A tryptophan, the only one in its chain, sits amid the largely helical binding site on the target, the lysozyme inhibitor LprI N-terminal domain-containing protein of Eikenella corrodens. Facing it is a 67-residue minibinder. Every structure and binding verdict here comes from computation rather than measurement.

Target: MRKIFCLLSLLAASTAYAESTELNQCTYTIIDFARISLFTDYCSDNEFNSNIPQPNLNRHLQEALRCSKLIQEHYPDKAQEIETMANLVTWCHVSAINRFQNDPQQMQVYCKLQNRLVRELLHKY

Starting binder: RREALRAELRAFERYADRAERLLEEWKEEAEELDDVDDDTVRKFKRAADEMEDDFRAYLRRLRREAR

A model of the two together, with the target as the first chain:
């Protein structure tokens, strides 16, 4: 009985680890969607956007859709928290854009750093 | 009523922490830009600090309202 109990404990830990990993990956995928979407919307000039890898961007969009559905169906207790985190990312980007929209040097810094961050981010997809 | 406001406050406190980490990432990445002068980067970093202060001021208001 102790050996069977230890095996069941290991199986339960493995199952919990697998769920936590997928939930965590999908959480970041949804947060990444907010970052990428705001970049493409506000930094659309060819200087900032022409070197974004389109295949990776397309895979990310498909993964974000899958993750949104997975969270709503299997982790509904987490959906509101994840949406709040994504809205926070949106707030930060919009706040920066509102501050910089009439300051071309600052807007250029913002869009250059966002280009580097988005390109790095897309390596995951 | 107060329970709902306190729940919103807990989410917004996590919100402020996420904003700080994001803004720190932007300040670090801005320092890595090769073709931007130091004064322009410093101005960007001050703006990021002001955005963080705006978040904290908002959270202080929410805490007062939730009491």
């Amino acid at each position: 009985m102790r050996k069977i109990f230890c095996l069941l404990s290991l199986l339960a830990a493995s199952t919990a680890y697998a769920e936590s990993t997928e939930l965590n990956q999908c959480t970041y995928t949804i947060i990444d969607f907010a970052r990428i979407s705001l970049f493409t919307d506000y930094c659309s000039d060819n200087e900032f956007n022409s070197n974004i890898p389109q295949p990776n961007l397309n895979r990310h969009l498909q993964e974000a859709l899958r993750c949104s559905k997975l969270i709503q169906e299997h982790y509904p207790d987490k959906a509101q928290e994840i949406e709040t985190m994504a809205n926070l990312v949106t707030w930060c980007h919009v706040s920066a854009i509102n501050r910089f929209q009439n300051d071309p040097q600052q807007m250029q810094v913002y869009c250059k750093l966002q280009n580097r961050l988005v390109r790095e981010l897309l390596h995951k997809y | 009523r107060r329970e709902a406001l306190r729940a919103e406050l807990r989410a917004f406190e996590r919100y402020a922490d996420r904003a700080e980490r994001l803004l720190e990432e932007w300040k670090e990445e801005a320092e890595e830009l090769d073709d931007v002068d130091d004064d322009t980067v410093r101005k960007f970093k001050r703006a990021a600090d002001e955005m963080e202060d705006d978040f904290r001021a908002y959270l202080r208001r929410l805490r007062r309202e939730a009491r």

Each variant is made from the parent sequence, the best design so far. Edited residues belong to the binder, and the partners they touch belong to the target.

What would you anticipate from glutamine in place of Ala19, which touches Leu88, and aspartate in place of Glu29, which meets Leu113, Arg116 and Leu117?

A predicted decline. Gln19 shifts to Cys92, while Asp29 keeps a salt bridge to Arg116 but leaves both leucines. Thinner packing along the binder's first helix may be responsible.

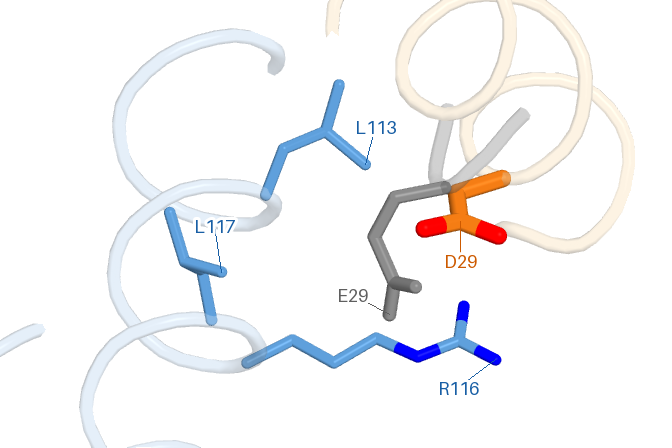
Aspartate (orange) in place of Glu29 (gray), with target residues Leu113, Arg116 and Leu117 in blue. Each close-up shows one of several predicted models, with close polar atoms joined by dashes; the text counts only contacts that most of the models share.

Would asparagine in place of Lys43 and tryptophan in place of Glu50, second-helix residues salt-bridged to Asp103 and Arg99 respectively, outcompete the parent sequence?

No, the variant is predicted to lose heavily. No reliable bound arrangement emerges, perhaps because both charge pairs disappear together.

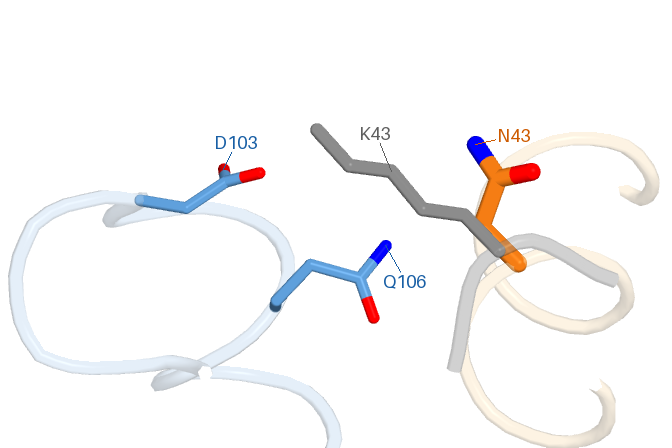
Asparagine in place of Lys43, with the target's Asp103 and Gln106.

True or false: binding weakens with tyrosine in place of Leu22, which rests against Val89 and Cys92, and aspartate in place of Glu32, which has a backbone hydrogen bond with Arg116?

False; predicted binding barely shifts. Tyr22 hydrogen-bonds to Arg35 and His93, while Asp32 only grazes Arg116. Gains and losses may cancel.

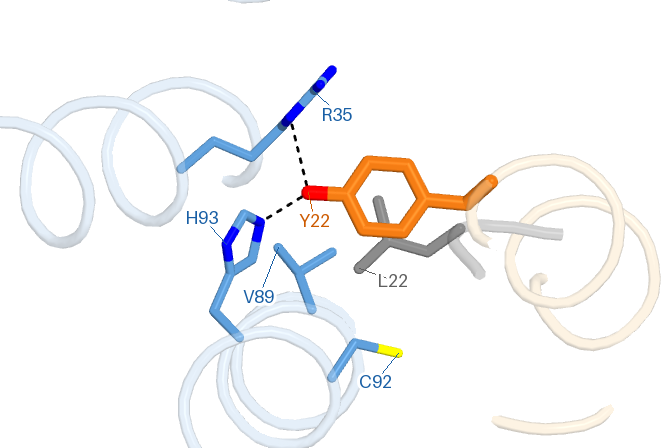
Tyrosine in place of Leu22, with the target's Arg35, Val89, Cys92 and His93.

Should serine in place of Leu22, beside Val89 and Cys92, and methionine in place of the loop's Val36, beside Val109, leave binding intact or change it?

The prediction is a change for the worse. Met36 adds Gln108 and Lys112 as partners, but Ser22 makes no lasting contact, probably being too small and polar for that hydrophobic patch.

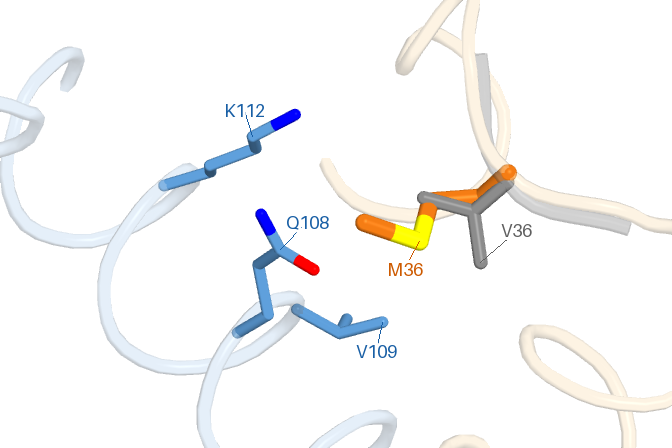
Methionine in place of Val36, with the target's Gln108, Val109 and Lys112.

True or false: little changes with serine in place of Ala19, against Leu88, and methionine in place of Ala30, which skims Val109 and Leu113?

False; modelled binding deteriorates sharply, and the binder's placement becomes uncertain. Added polarity or crowding could be responsible, but there are no trustworthy contacts to consult.

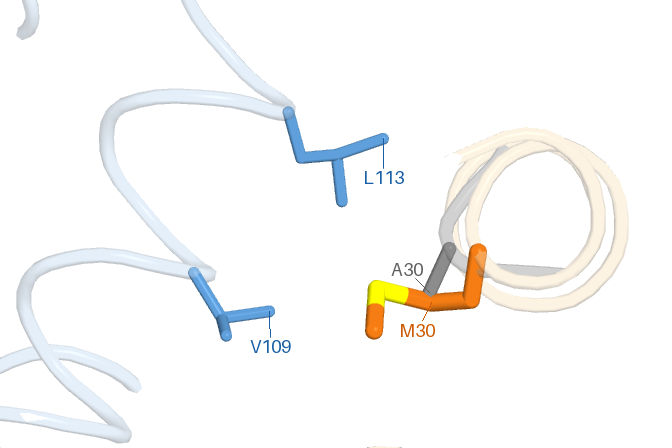
Methionine in place of Ala30, with the target's Val109 and Leu113.

What would you expect from tyrosine in place of Trp26, nestled among Cys92, His93, Ala96, Tyr110, Leu113 and Gln114, and phenylalanine in place of Leu33, against Val109 and Lys112?

A steep predicted decline, with no dependable model of the complex. Tyrosine may underfill the space left by tryptophan's double ring, or phenylalanine may fit the loop poorly.

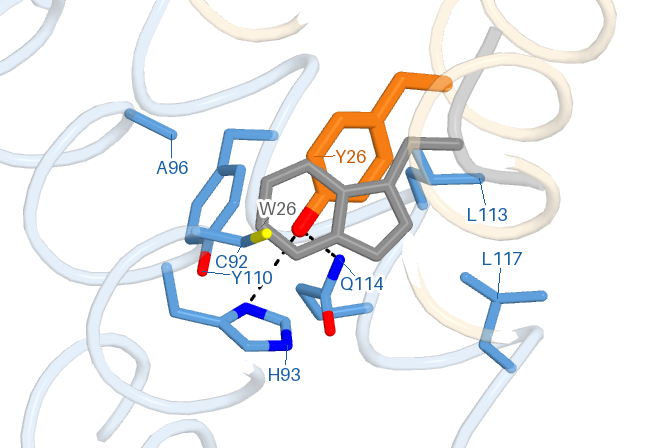
Tyrosine in place of Trp26, with target residues including His93, Tyr110 and Leu113.

Would isoleucine in place of Tyr15, which touches Leu88, and tryptophan in place of Phe55, which touches Leu88 and Trp91, beat the parent sequence?

No, the variant is expected to fall far behind. Ile15 meets Met85 and Leu88, while Trp55 keeps Trp91 and trades Leu88 for Cys92. These contacts do not explain so large a drop.

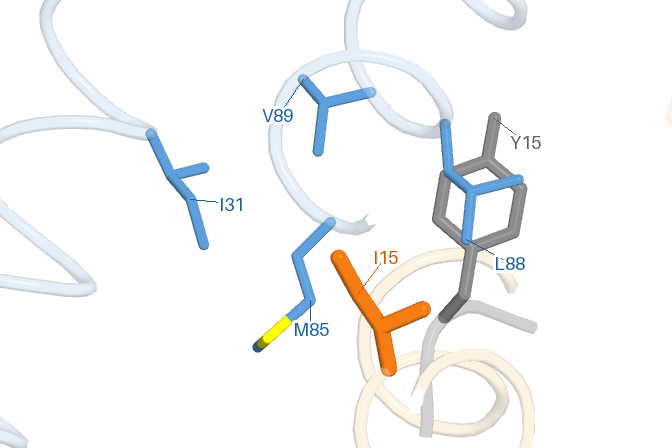
Isoleucine in place of Tyr15, the old binder overlaid on the new pose, with the target's Met85 and Leu88.

True or false: binding weakens with glutamate in place of Thr40, beside Gln105 and Gln106, and arginine in place of Lys43, which pairs with Asp103 and touches Gln106?

False; predicted binding strengthens, and both edits enter the parent sequence. Arg43 preserves the salt bridge, and Glu40 adds a hydrogen bond to Gln106. That bond may outweigh Glu40's closeness to the negative Asp103, though neither edit can be credited alone.

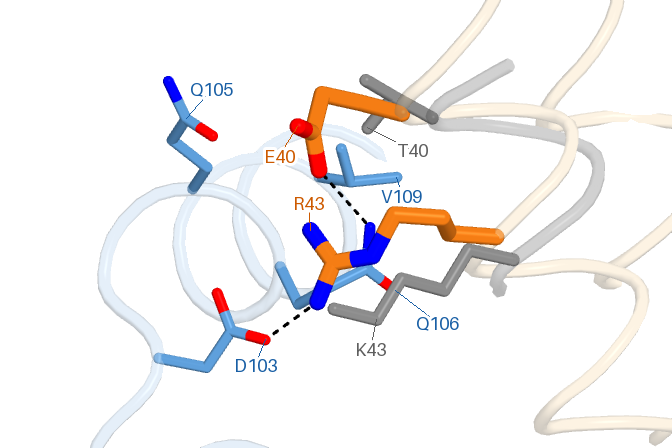
Glutamate in place of Thr40 and arginine in place of Lys43, with the target's Asp103, Gln105 and Gln106.

Should leucine in place of Ala11, against Thr84, and methionine in place of Ala48, which lacks a regular partner, preserve binding or alter it?

They alter it for the better in the prediction, and both are carried forward. Leu11 spans Gln80, Glu81 and Thr84, and Met48 reaches Phe100. The larger hydrophobic side chains plausibly bury surface that alanine leaves open.

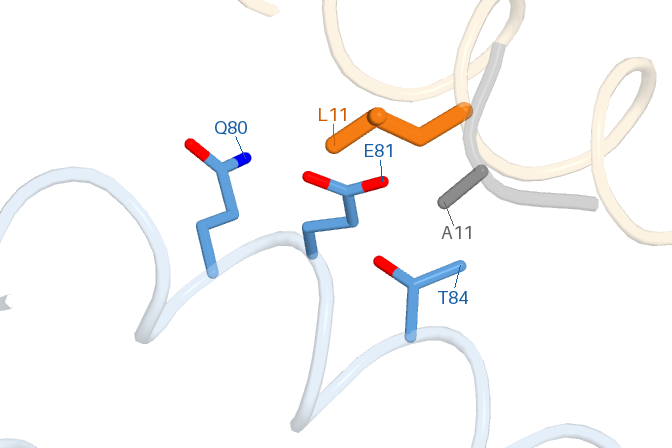
Leucine in place of Ala11, with the target's Gln80, Glu81 and Thr84.

True or false: binding hardly moves with arginine in place of Glu25, now just brushing Leu117, and leucine in place of Ala47, against Phe100?

False; computed binding deteriorates. Arg25 forms a salt bridge with Glu120 and Leu47 adds Gln106, but the binder loses packing from Leu11 to Thr84 and from Arg18 to Met85. Extra bulk may nudge it out of position.

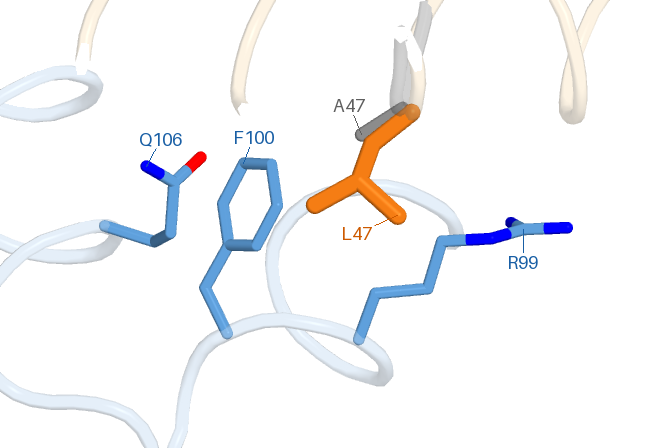
Leucine in place of Ala47, with the target's Arg99, Phe100 and Gln106.

What would you anticipate from aspartate in place of Glu29, which pairs with Arg116 and touches Leu117, and arginine in place of Glu32, also against Arg116?

Essentially no predicted change, so the parent sequence stays. Asp29 nearly loses contact, while Arg32 makes a backbone hydrogen bond with Arg116 despite their like charges. The salt bridge seems dispensable in this combination.

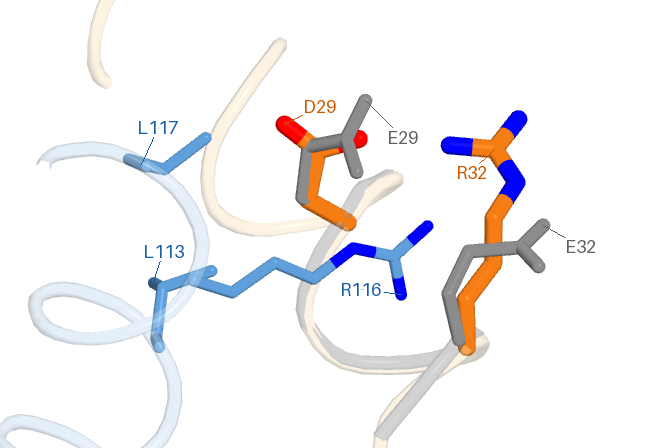
Aspartate in place of Glu29 and arginine in place of Glu32, with the target's Leu113, Arg116 and Leu117.

Would lysine in place of Glu32, against Arg116, and leucine in place of Glu40, which touches Gln105 and hydrogen-bonds to Gln106, outcompete the parent sequence?

Plausibly not; as modelled, they look evenly matched. Lys32 scarcely reaches Arg116. Leu40 keeps the Gln105 contact and the backbone bond with Gln106, suggesting that glutamate's extra hydrogen bond matters little.

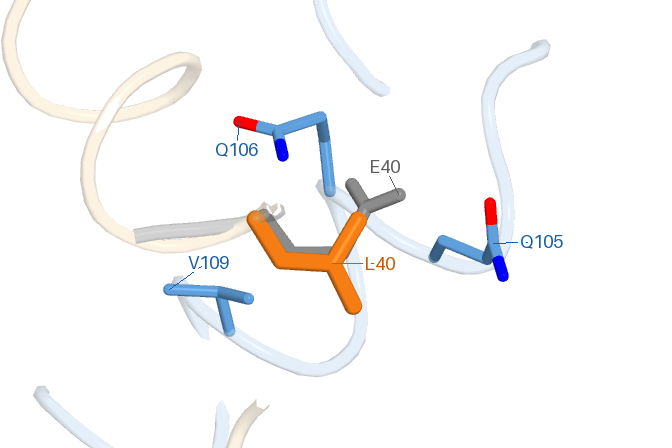
Leucine in place of Glu40, with the target's Gln105, Gln106 and Val109.

True or false: binding weakens with threonine in place of Leu11, along Gln80, Glu81 and Thr84, and glutamine in place of Trp26, among Cys92, His93, Tyr110, Leu113 and Gln114?

True, predicted binding becomes much weaker. Thr11 retains only Glu81, while Gln26 touches Leu113 and hydrogen-bonds to Gln114. A polar bond probably cannot repay the packing lost at both positions.

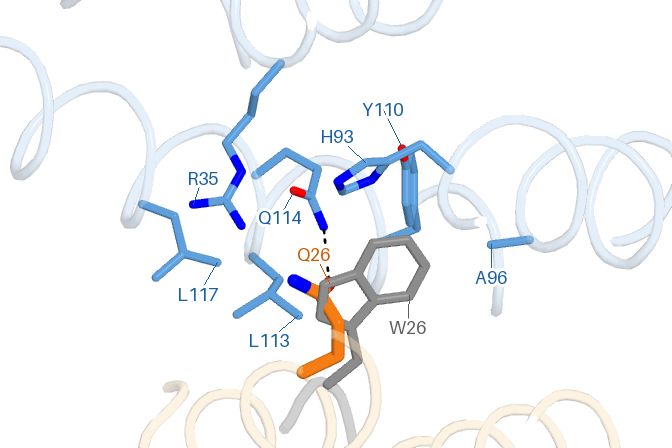
Glutamine in place of Trp26, with target residues including Tyr110, Leu113 and Gln114.

Should lysine in place of both Glu32, against Arg116, and Glu40, beside Gln105 and Gln106, leave binding intact or change it?

Binding is predicted to stay intact. Lys32 lies against the similarly positive Arg116, and Lys40 keeps Gln105 and the backbone bond with Gln106. Charge seems to count for little here.

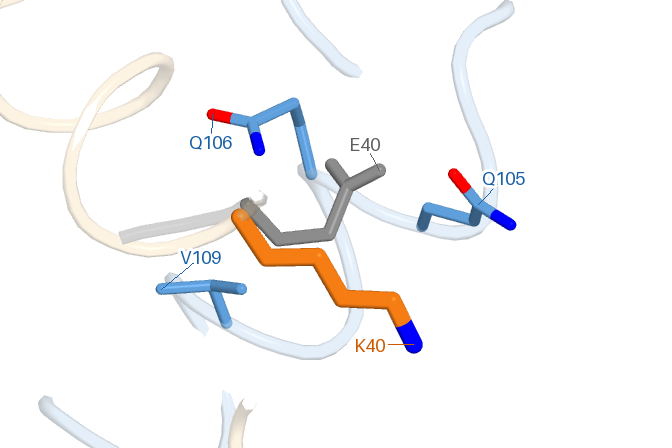
Lysine in place of Glu40, with the target's Gln105, Gln106 and Val109.

True or false: little changes with glutamine in place of Trp26, in its pocket by His93 and Tyr110, and threonine in place of Met51, across Cys92, Ser95, Ala96 and Arg99?

False; modelled binding worsens. Gln26 again holds only Leu113 and Gln114, while Thr51 touches Ser95 and hydrogen-bonds to Arg99. Reduced hydrophobic cover around the target's Cys92 is a likely cause.

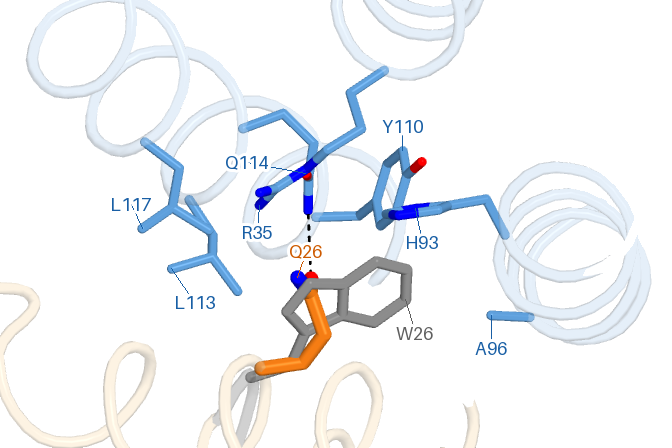
Glutamine in place of Trp26, with target residues including His93, Ala96 and Gln114.

What would you expect from isoleucine in place of Val36, now barely reaching Val109 and Lys112, and glutamate in place of Arg43, which pairs with Asp103 and touches Gln106?

Much the same predicted binding. Ile36 settles against Val109 and Lys112, while Glu43 keeps Gln106 but puts negative charge near Asp103. Closer loop packing may offset the lost salt bridge, or that bridge may contribute little.

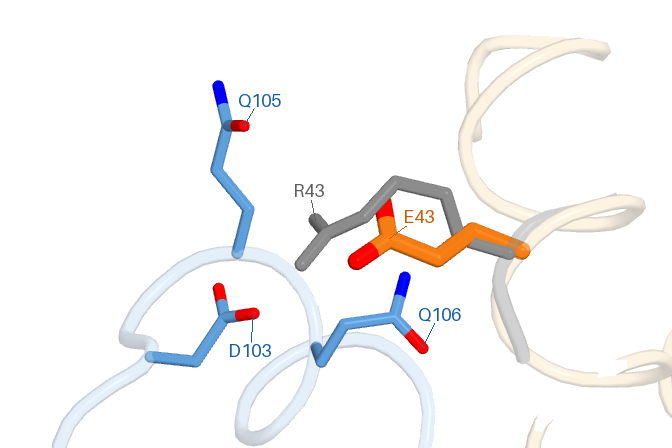
Glutamate in place of Arg43, with the target's Asp103, Gln105 and Gln106.

Would phenylalanine in place of Arg18, which hydrogen-bonds to Tyr28 and touches Met85, and tyrosine in place of Met48, against Phe100, beat the parent sequence?

No, the variant is predicted to lose by a wide margin. Phe18 meets Met85 and Val89 but forfeits the hydrogen bond, and Tyr48 meets Ala96 and Phe100. The binder's Trp26 also loses Tyr110, hinting that the rigid new rings disturb the central fit.

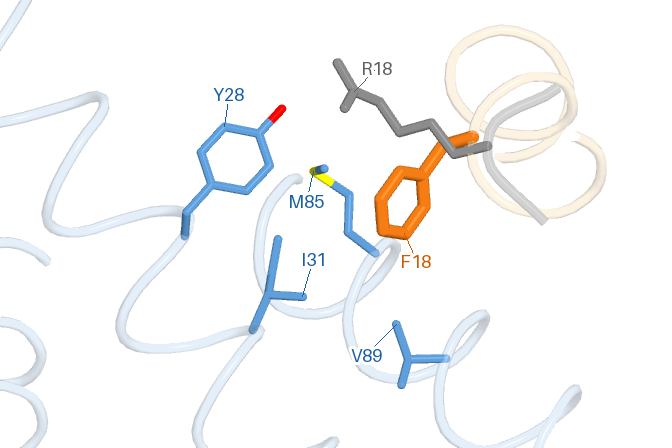
Phenylalanine in place of Arg18, with the target's Tyr28, Met85 and Val89.

The best design overall, predicted to bind far better than the start, has leucine in place of Ala11, glutamate in place of Thr40, arginine in place of Lys43 and methionine in place of Ala48.

Final binder: RREALRAELRLFERYADRAERLLEEWKEEAEELDDVDDDEVRRFKRAMDEMEDDFRAYLRRLRREAR

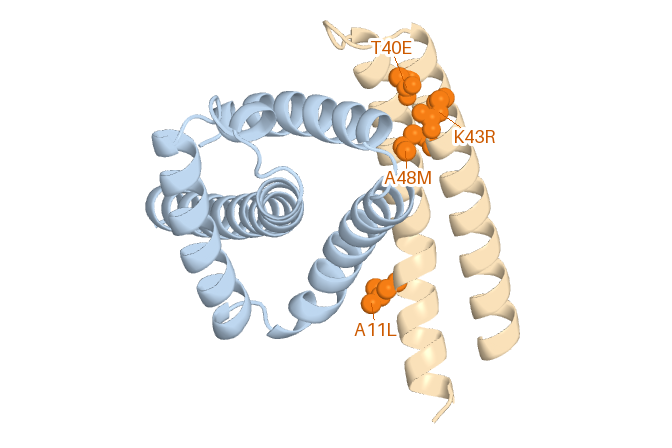
The final complex, with the target pale blue, the binder pale orange and its changed side chains as orange spheres.

For this target, the predictions favor a broad hydrophobic face on the binder: Trp26 between His93 and Tyr110, Met51 and a sizeable residue at position 22 over Cys92, Phe55 against Trp91, and the never-edited Phe44 against Phe100. Leu11 and Met48 together extend that face. Around it, the confidently modelled interface links the binder's Arg14 to Glu81, Arg18 to Tyr28, and Glu50 and Asp54 to Arg99, while positions 32, 40 and 43 can accept either charge.

Since the edits come in pairs, blame on any single one is tentative. Still, the predictions argue against shrinking Trp26, placing small polar residues at binder positions 11, 22 or 51, enlarging Ala19, Ala30 or Ala47, and putting new or bigger rings at positions 18, 33, 48, 50 or 55.